Mutating a nanobody against an MqsR family toxin

The target is a type II toxin-antitoxin system MqsR family toxin from Methylobacter sp., possibly a single domain of it: MPFFNLDKIREAASQQYIRYKGLKVPKDIRNLGYTLKEVSACIISLTSADFQKTIEYPDQTAHDVYIKNIIREEQTDKIYIKLRLLEDGEIQIVEIGSFHL

The starting binder is a 124-residue nanobody: QVQLQESGGGLVQAGESLRLSCAASGGTSSIFSMGWFRQAPGKEREFVASIILSANLKYAMDFVKGRFTISRDNSKNTLYLQMNSLKPEDTAVYYCAASVKVSDIESPEGYGYWGQGTQVTVSS

Backbone model:
Amino acid sequence: MPFFNLDKIREAASQQYIRYKGLKVPKDIRNLGYTLKEVSACIISLTSADFQKTIEYPDQTAHDVYIKNIIREEQTDKIYIKLRLLEDGEIQIVEIGSFHL
Amino acid sequence: QVQLQESGGGLVQAGESLRLSCAASGGTSSIFSMGWFRQAPGKEREFVASIILSANLKYAMDFVKGRFTISRDNSKNTLYLQMNSLKPEDTAVYYCAASVKVSDIESPEGYGYWGQGTQVTVSS
């Protein structure tokens, strides 16, 4: 089961409360040609069936890994997604740690 | 209120194709997502394919991948399901669904508006 609640993930993504971790994630997304709207839709589309595993780091942070098949411009993209949910006061933000083929 | 009307169902032979249509009316500018579900007798309603309209991204179950294609008219009032290489196990009532809010696009519970369904029967 995913560590982070998918309803909360969808809510944050729908408001485009999305943060890309580091420099690699935004570069990978740009190279794929995905816009923020497309990234948001992809995150909203995730279900428990797409869930692969939770990675727990030594600092006790958790990340959920998903693999999602997305049909975009009649091409199927199989996207590896690693994410976590951050809390900033009352606002929840999806931090994307990986978004690539 | 969003209203949905399916058409295009019928009886076909295995290996043939059908194109289902879903005409949407009433408040269509508020639609977040649309999808196709199917229900065979004695089974639960099953996700087939969906589209998130803002990004035009599409999602389909593995069992129909390569055979069924979801699409939408450029006018954006009609959703289609092109069903190729039909098999007897595709026999079901096919439903069009729409949601005006963000939800699980692969679950029937994620959709608030439904058409009446159209019967697809595939004989061997």

The site on the target combines helical residues (R10, S14, K37, E38, A41, C42, I44, S45 and D50), a strand from K68 to I71, and the loop residue T47. The nanobody faces it with its three variable loops, CDR1, CDR2 and CDR3. Numbering runs sequentially along each chain and follows no antibody scheme.

Every structure and outcome here is a computed prediction, and none has been tested experimentally. Each candidate adds a mutation to the reference, the best design so far, and is compared with it. The starting nanobody is the first reference.

1. The binder's S54, in CDR2, only grazes target K37. What is the predicted binding outcome of S54G? A large reduction, so the reference stays. The candidate cannot be placed reliably on the target. So faint a contact hardly explains the loss; glycine may instead loosen the shape of CDR2.

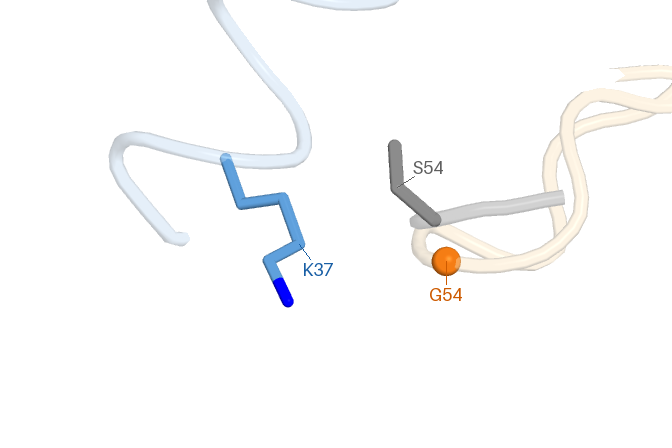
S54G beside target K37, with the old side chain in gray, the new one in orange and target residues in blue. These views use one predicted model apiece and draw its polar contacts as dashes; the discussion ignores those that don't recur across predictions.

2. L57, in CDR2, rests against target E38, I70 and R72. Would you class L57I as affinity-enhancing, affinity-reducing or neutral? Strongly affinity-reducing in the prediction, and it is dropped. Isoleucine keeps E38 and I70 but loses R72. The two side chains are equally large and greasy, so shape is the likelier cause: isoleucine branches right beside the backbone, which may fit poorly here.

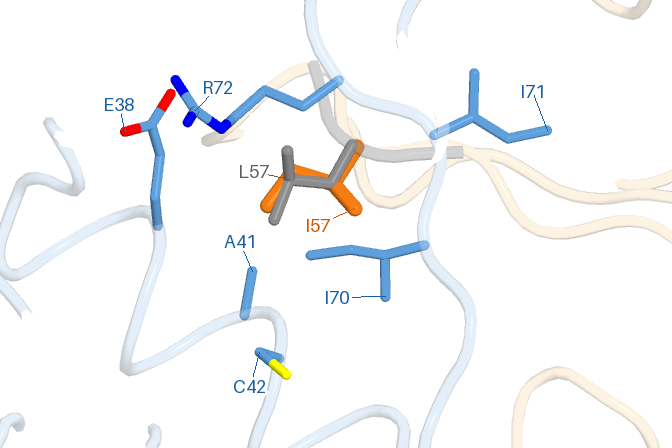
L57I among target E38, A41, C42, I70, I71 and R72.

3. K58, in CDR2, lies against target I71, and their backbones share a hydrogen bond. How does K58D change predicted affinity? It probably lowers it sharply, and lysine stays. No dependable binding arrangement emerges. Aspartate is short, negative and ill suited to extended backbone, so it may both cover I71 poorly and disturb the pairing.

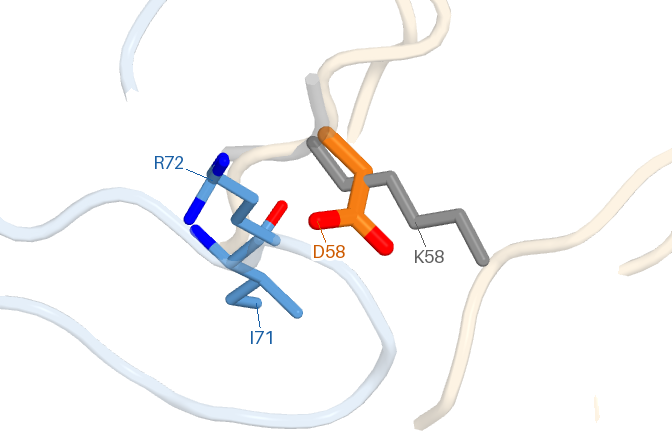
K58D near target I71 and R72, with the variant laid onto the reference's pose.

4. Y59, in CDR2, hydrogen-bonds to the backbone of target A41 and touches target S45, K68 and I70. Can you tell whether Y59K improves or worsens binding? It is predicted to worsen it greatly and is set aside. The model finds no convincing placement. A positive charge may be unwelcome between the target's own K68 and its nonpolar I70.

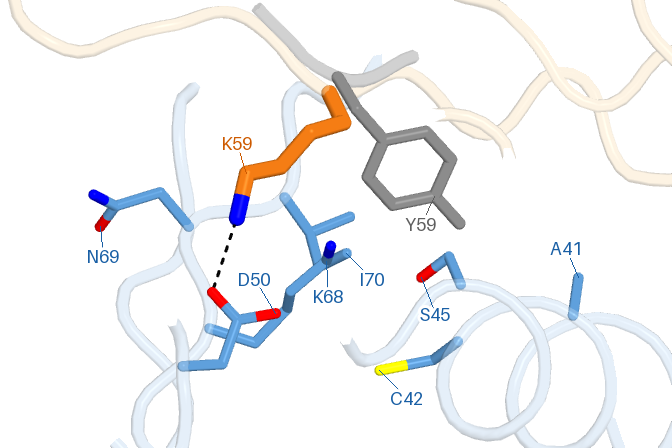
Y59K with target A41, S45, K68, I70 and their neighbours.

5. S103, in CDR3, brushes target R10 and I44. What binding outcome should we expect from S103P? A large predicted reduction, leaving the reference unchanged. The position of the binder becomes uncertain. Proline restricts the backbone and removes its amide hydrogen, which may deny CDR3 the shape it needs.

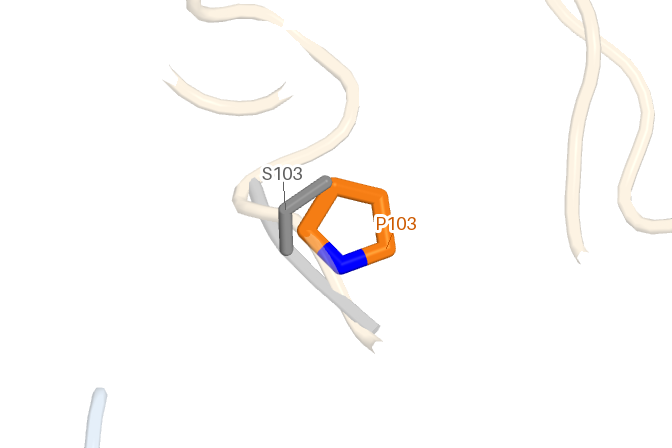
S103P, with no target residue close enough to be drawn.

6. I52, in CDR2, sits against target A41. Is I52Q affinity-enhancing, affinity-reducing or neutral? Strongly affinity-reducing by the model's estimate, so isoleucine stays. The candidate has no well-defined position on the target. Alanine's methyl group suits a hydrocarbon partner and offers glutamine's polar amide nothing to bond with, a plausible source of the loss.

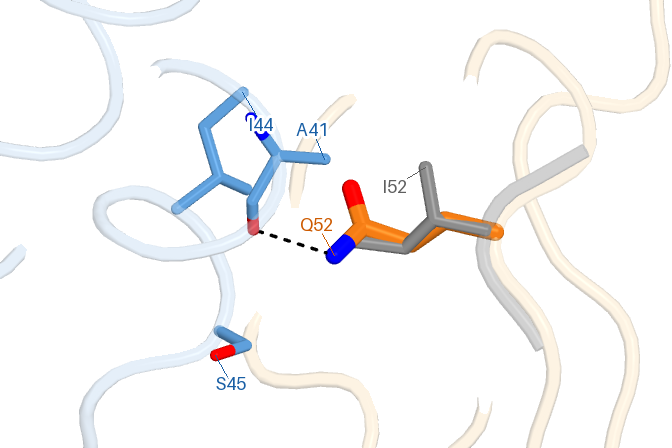
I52Q facing target A41, I44 and S45.

7. F32, in CDR1, leans on target I44. How does F32E change affinity for the target? The prediction is a steep fall, and the mutation is discarded. No trustworthy complex results. Glutamate probably fares badly because a charged group must shed water to lie against isoleucine and gains little in return.

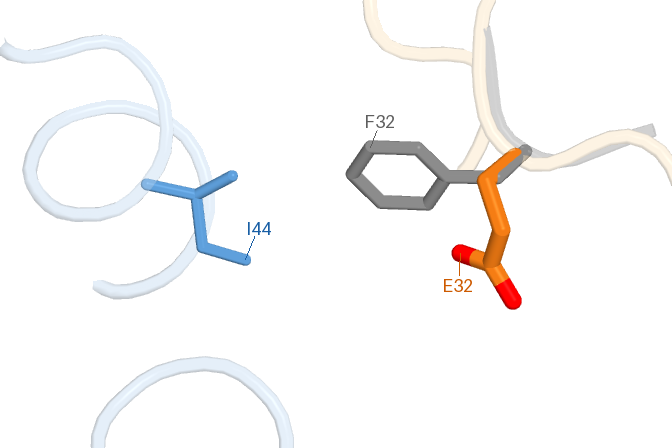
F32E next to target I44.

8. The same F32 ring meets target I44 in the reference. Does F32Y improve or worsen binding? It is expected to worsen it greatly, and phenylalanine remains. Again the binder cannot be positioned with confidence. Tyrosine adds only a hydroxyl, which suggests that this spot lacks either the room or a partner for a polar tip.

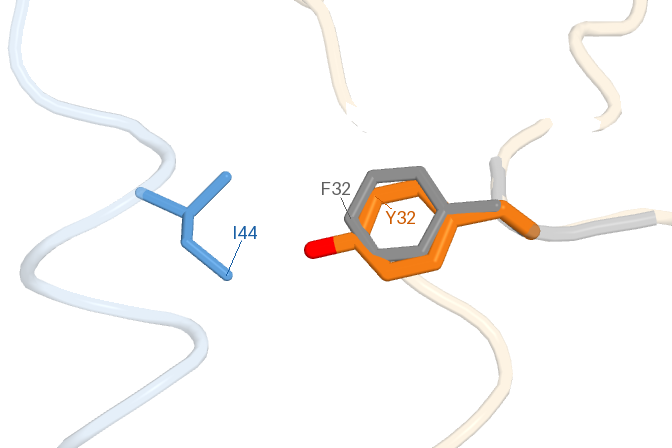
F32Y next to target I44.

9. I105, in CDR3, presses against target S45. What is the computed binding outcome of I105Q? A large reduction, so it is not kept. The modelled complex is too uncertain to show new contacts. Although serine can hydrogen-bond, this position seems to favor a compact nonpolar side chain over a flexible polar one.

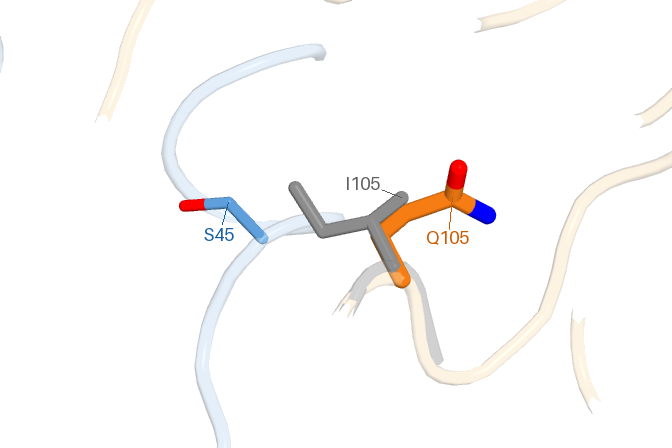
I105Q beside target S45.

10. Back in CDR3, S103 makes only glancing contact with target R10 and I44. How would you classify the effect of S103G on affinity? As affinity-enhancing in the prediction, and this candidate becomes the reference. Glycine keeps the same faint contacts, while the binder's D104 loses both its packing and its salt bridge with target R10. The contacts do not explain the gain. Taken with the proline result, it suggests that the loop benefits from backbone freedom here.

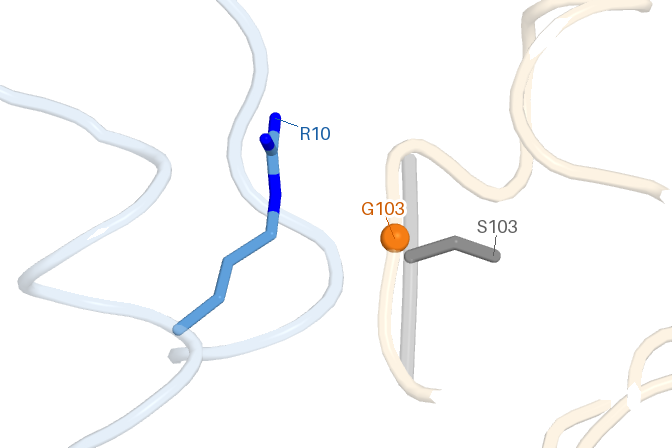
S103G near target R10.

11. In the reference carrying S103G, I52 touches both A41 and I44 of the target. How does I52G change predicted affinity? It probably lowers it a great deal, and it is rejected. The binder finds no reliable seat. Glycine removes the side chain altogether, so together with I52Q this points to a need for nonpolar bulk against the helix.

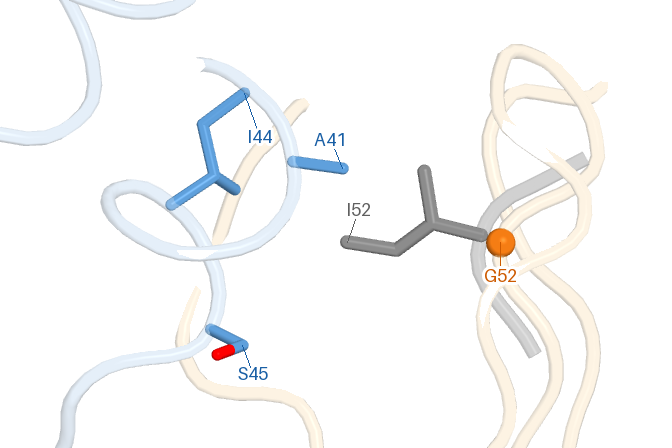
I52G near target A41, I44 and S45, with the variant laid onto the reference's pose.

12. K58 still touches target I71 and pairs with its backbone. Can you tell whether K58Y improves or worsens binding? It worsens it in the model, and the reference holds. Tyrosine preserves both interactions, but the binder's L57 loses a contact it has with target A41 in the reference. The bulky ring may nudge its neighbour out of place.

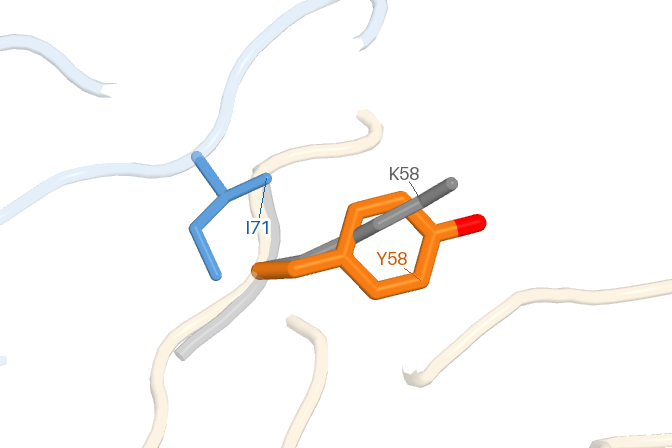
K58Y alongside target I71.

13. Y59 retains its hydrogen bond to the target A41 backbone and its contacts with target S45, K68 and I70. What is the predicted binding outcome of Y59H? A large reduction, so it goes no further. Histidine touches the same S45, K68 and I70 but hydrogen-bonds to S45 in place of A41, and the binder's L57 trades target E38 for C42. These small shifts do not clearly account for the drop, though a polar ring may suit this partly nonpolar spot poorly.

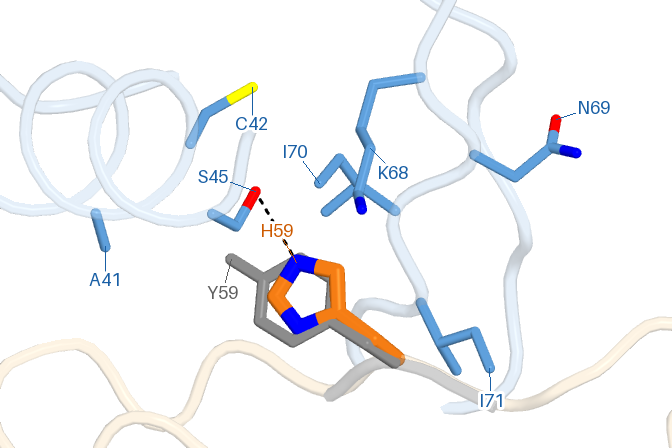
Y59H with target A41, C42, S45 and the strand from K68 to I71.

14. S99, in CDR3, has no lasting contact with the target. Is S99A affinity-enhancing, affinity-reducing or neutral? Affinity-enhancing, as predicted, and it joins S103G in the new reference. Alanine makes no steady contact either, and the binder's Y59 loses its hydrogen bond to target A41. With no new contact to credit, the benefit may be indirect, perhaps through how the base of CDR3 settles.

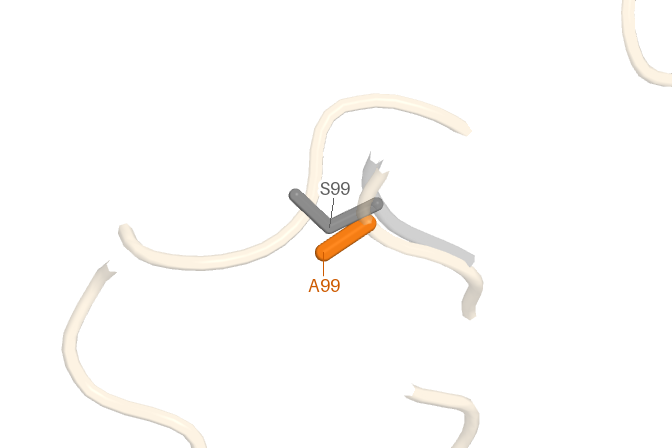
S99A, with no target residue close enough to be drawn.

15. In this reference, L57 lies against target E38, I70 and R72. How does L57M change predicted affinity? It probably leaves it unchanged, so leucine is retained. Methionine keeps E38 and I70 and exchanges R72 for target Y34, while the binder's Y59 regains its bond to target A41. Isoleucine also lost R72, so that loss alone is unlikely to explain its result. Methionine, like leucine, has no branch beside the backbone, which may be what counts.

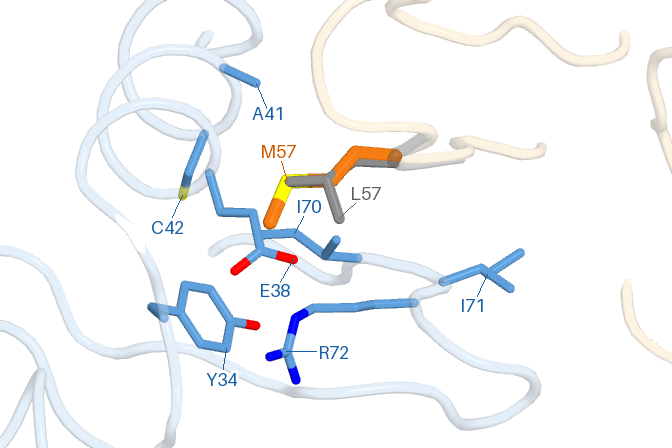
L57M among target Y34, E38, I70, R72 and their neighbours.

16. A55, in CDR2, nestles against target E38. Does A55D improve or worsen binding? It is predicted to worsen it severely, and alanine stays. The model cannot settle on an arrangement. Aspartate would bring a larger, negative side chain up to a negative glutamate, so repulsion and crowding are both plausible.

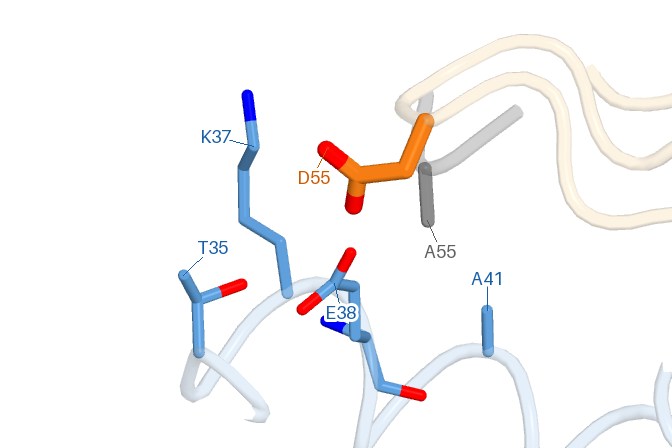
A55D near target T35, K37, E38 and A41, with the variant laid onto the reference's pose.

17. Y59 now rests on target S45, K68 and I70 without the hydrogen bond to A41. What is the predicted binding outcome of Y59V? An improvement, and it is carried into the reference with S99A and S103G. Valine only skims target S45, K68, N69 and I70, while the binder's L57 gains target C42 and gives up E38 and R72. A small nonpolar residue may let CDR2 settle differently, without the charge or polarity of lysine and histidine. Those two were tried in earlier references, so the comparison is imperfect.

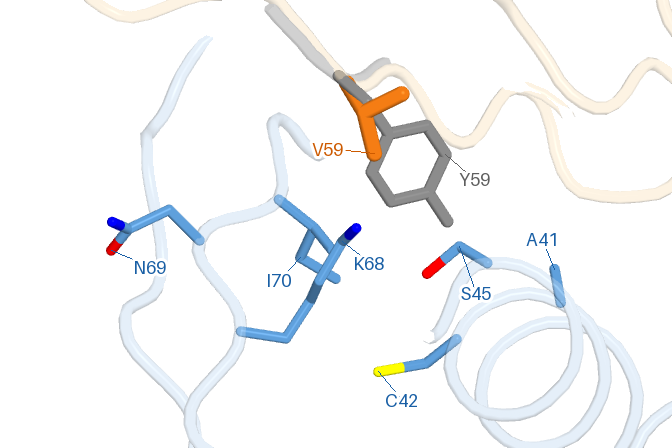
Y59V with target A41, C42, S45, K68, N69 and I70.

18. K58 continues to lie against target I71, backbone bonded to backbone. Would you call K58H affinity-enhancing, affinity-reducing or neutral? Affinity-reducing in the prediction, so lysine is kept. Histidine maintains both interactions, and the contacts leave the decline unexplained. Since aspartate and tyrosine also fall short, lysine's flexible chain or positive charge may matter.

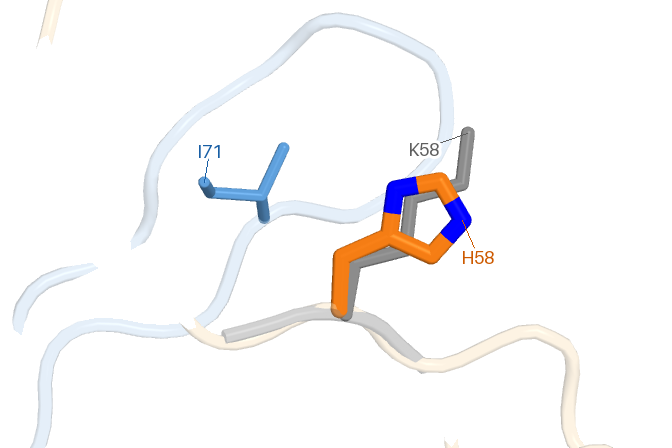
K58H alongside target I71.

The best design overall is Y59V/S99A/S103G, predicted to bind far better than the start and modelled with a confident interface: QVQLQESGGGLVQAGESLRLSCAASGGTSSIFSMGWFRQAPGKEREFVASIILSANLKVAMDFVKGRFTISRDNSKNTLYLQMNSLKPEDTAVYYCAAAVKVGDIESPEGYGYWGQGTQVTVSS

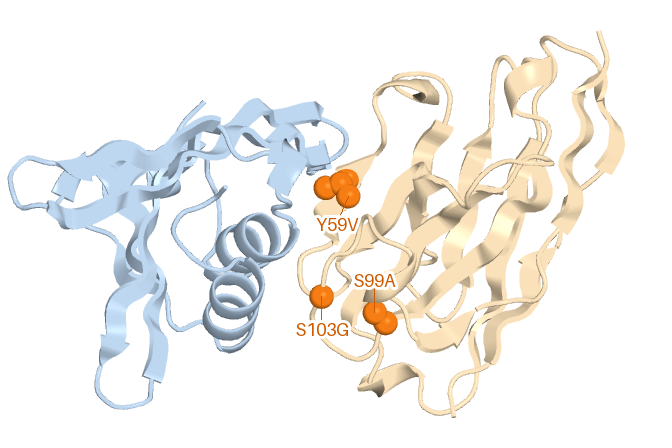
The whole final complex, with the target in pale blue, the binder in pale orange and the side chains that differ from the start as orange spheres.

The predictions favor a largely nonpolar face against this target's helix and adjoining strand. Binder F32 covers target I44, I52 covers A41 and I44, L57 reaches A41, C42 and I70, and I105 meets S45. These positions appear to want hydrocarbon side chains, with methionine also tolerated at 57. Small, uncharged A55 suits target E38, and K58, which pairs with the backbone of target I71, does best as lysine. Binder V102 rests on target R10 and S14, while E106 touches target T47 and forms a salt bridge with K68 despite the like charge of nearby D50; neither binder position was varied.

The predicted gains come from smaller side chains that make little or no direct contact: valine at binder position 59, alanine at 99 and glycine at 103. The predictions argue against polar substitutions at 32, 52 and 105, glycine at 52 or 54, aspartate at 55 or 58, isoleucine at 57, rings at 58, lysine or histidine at 59, and proline at 103.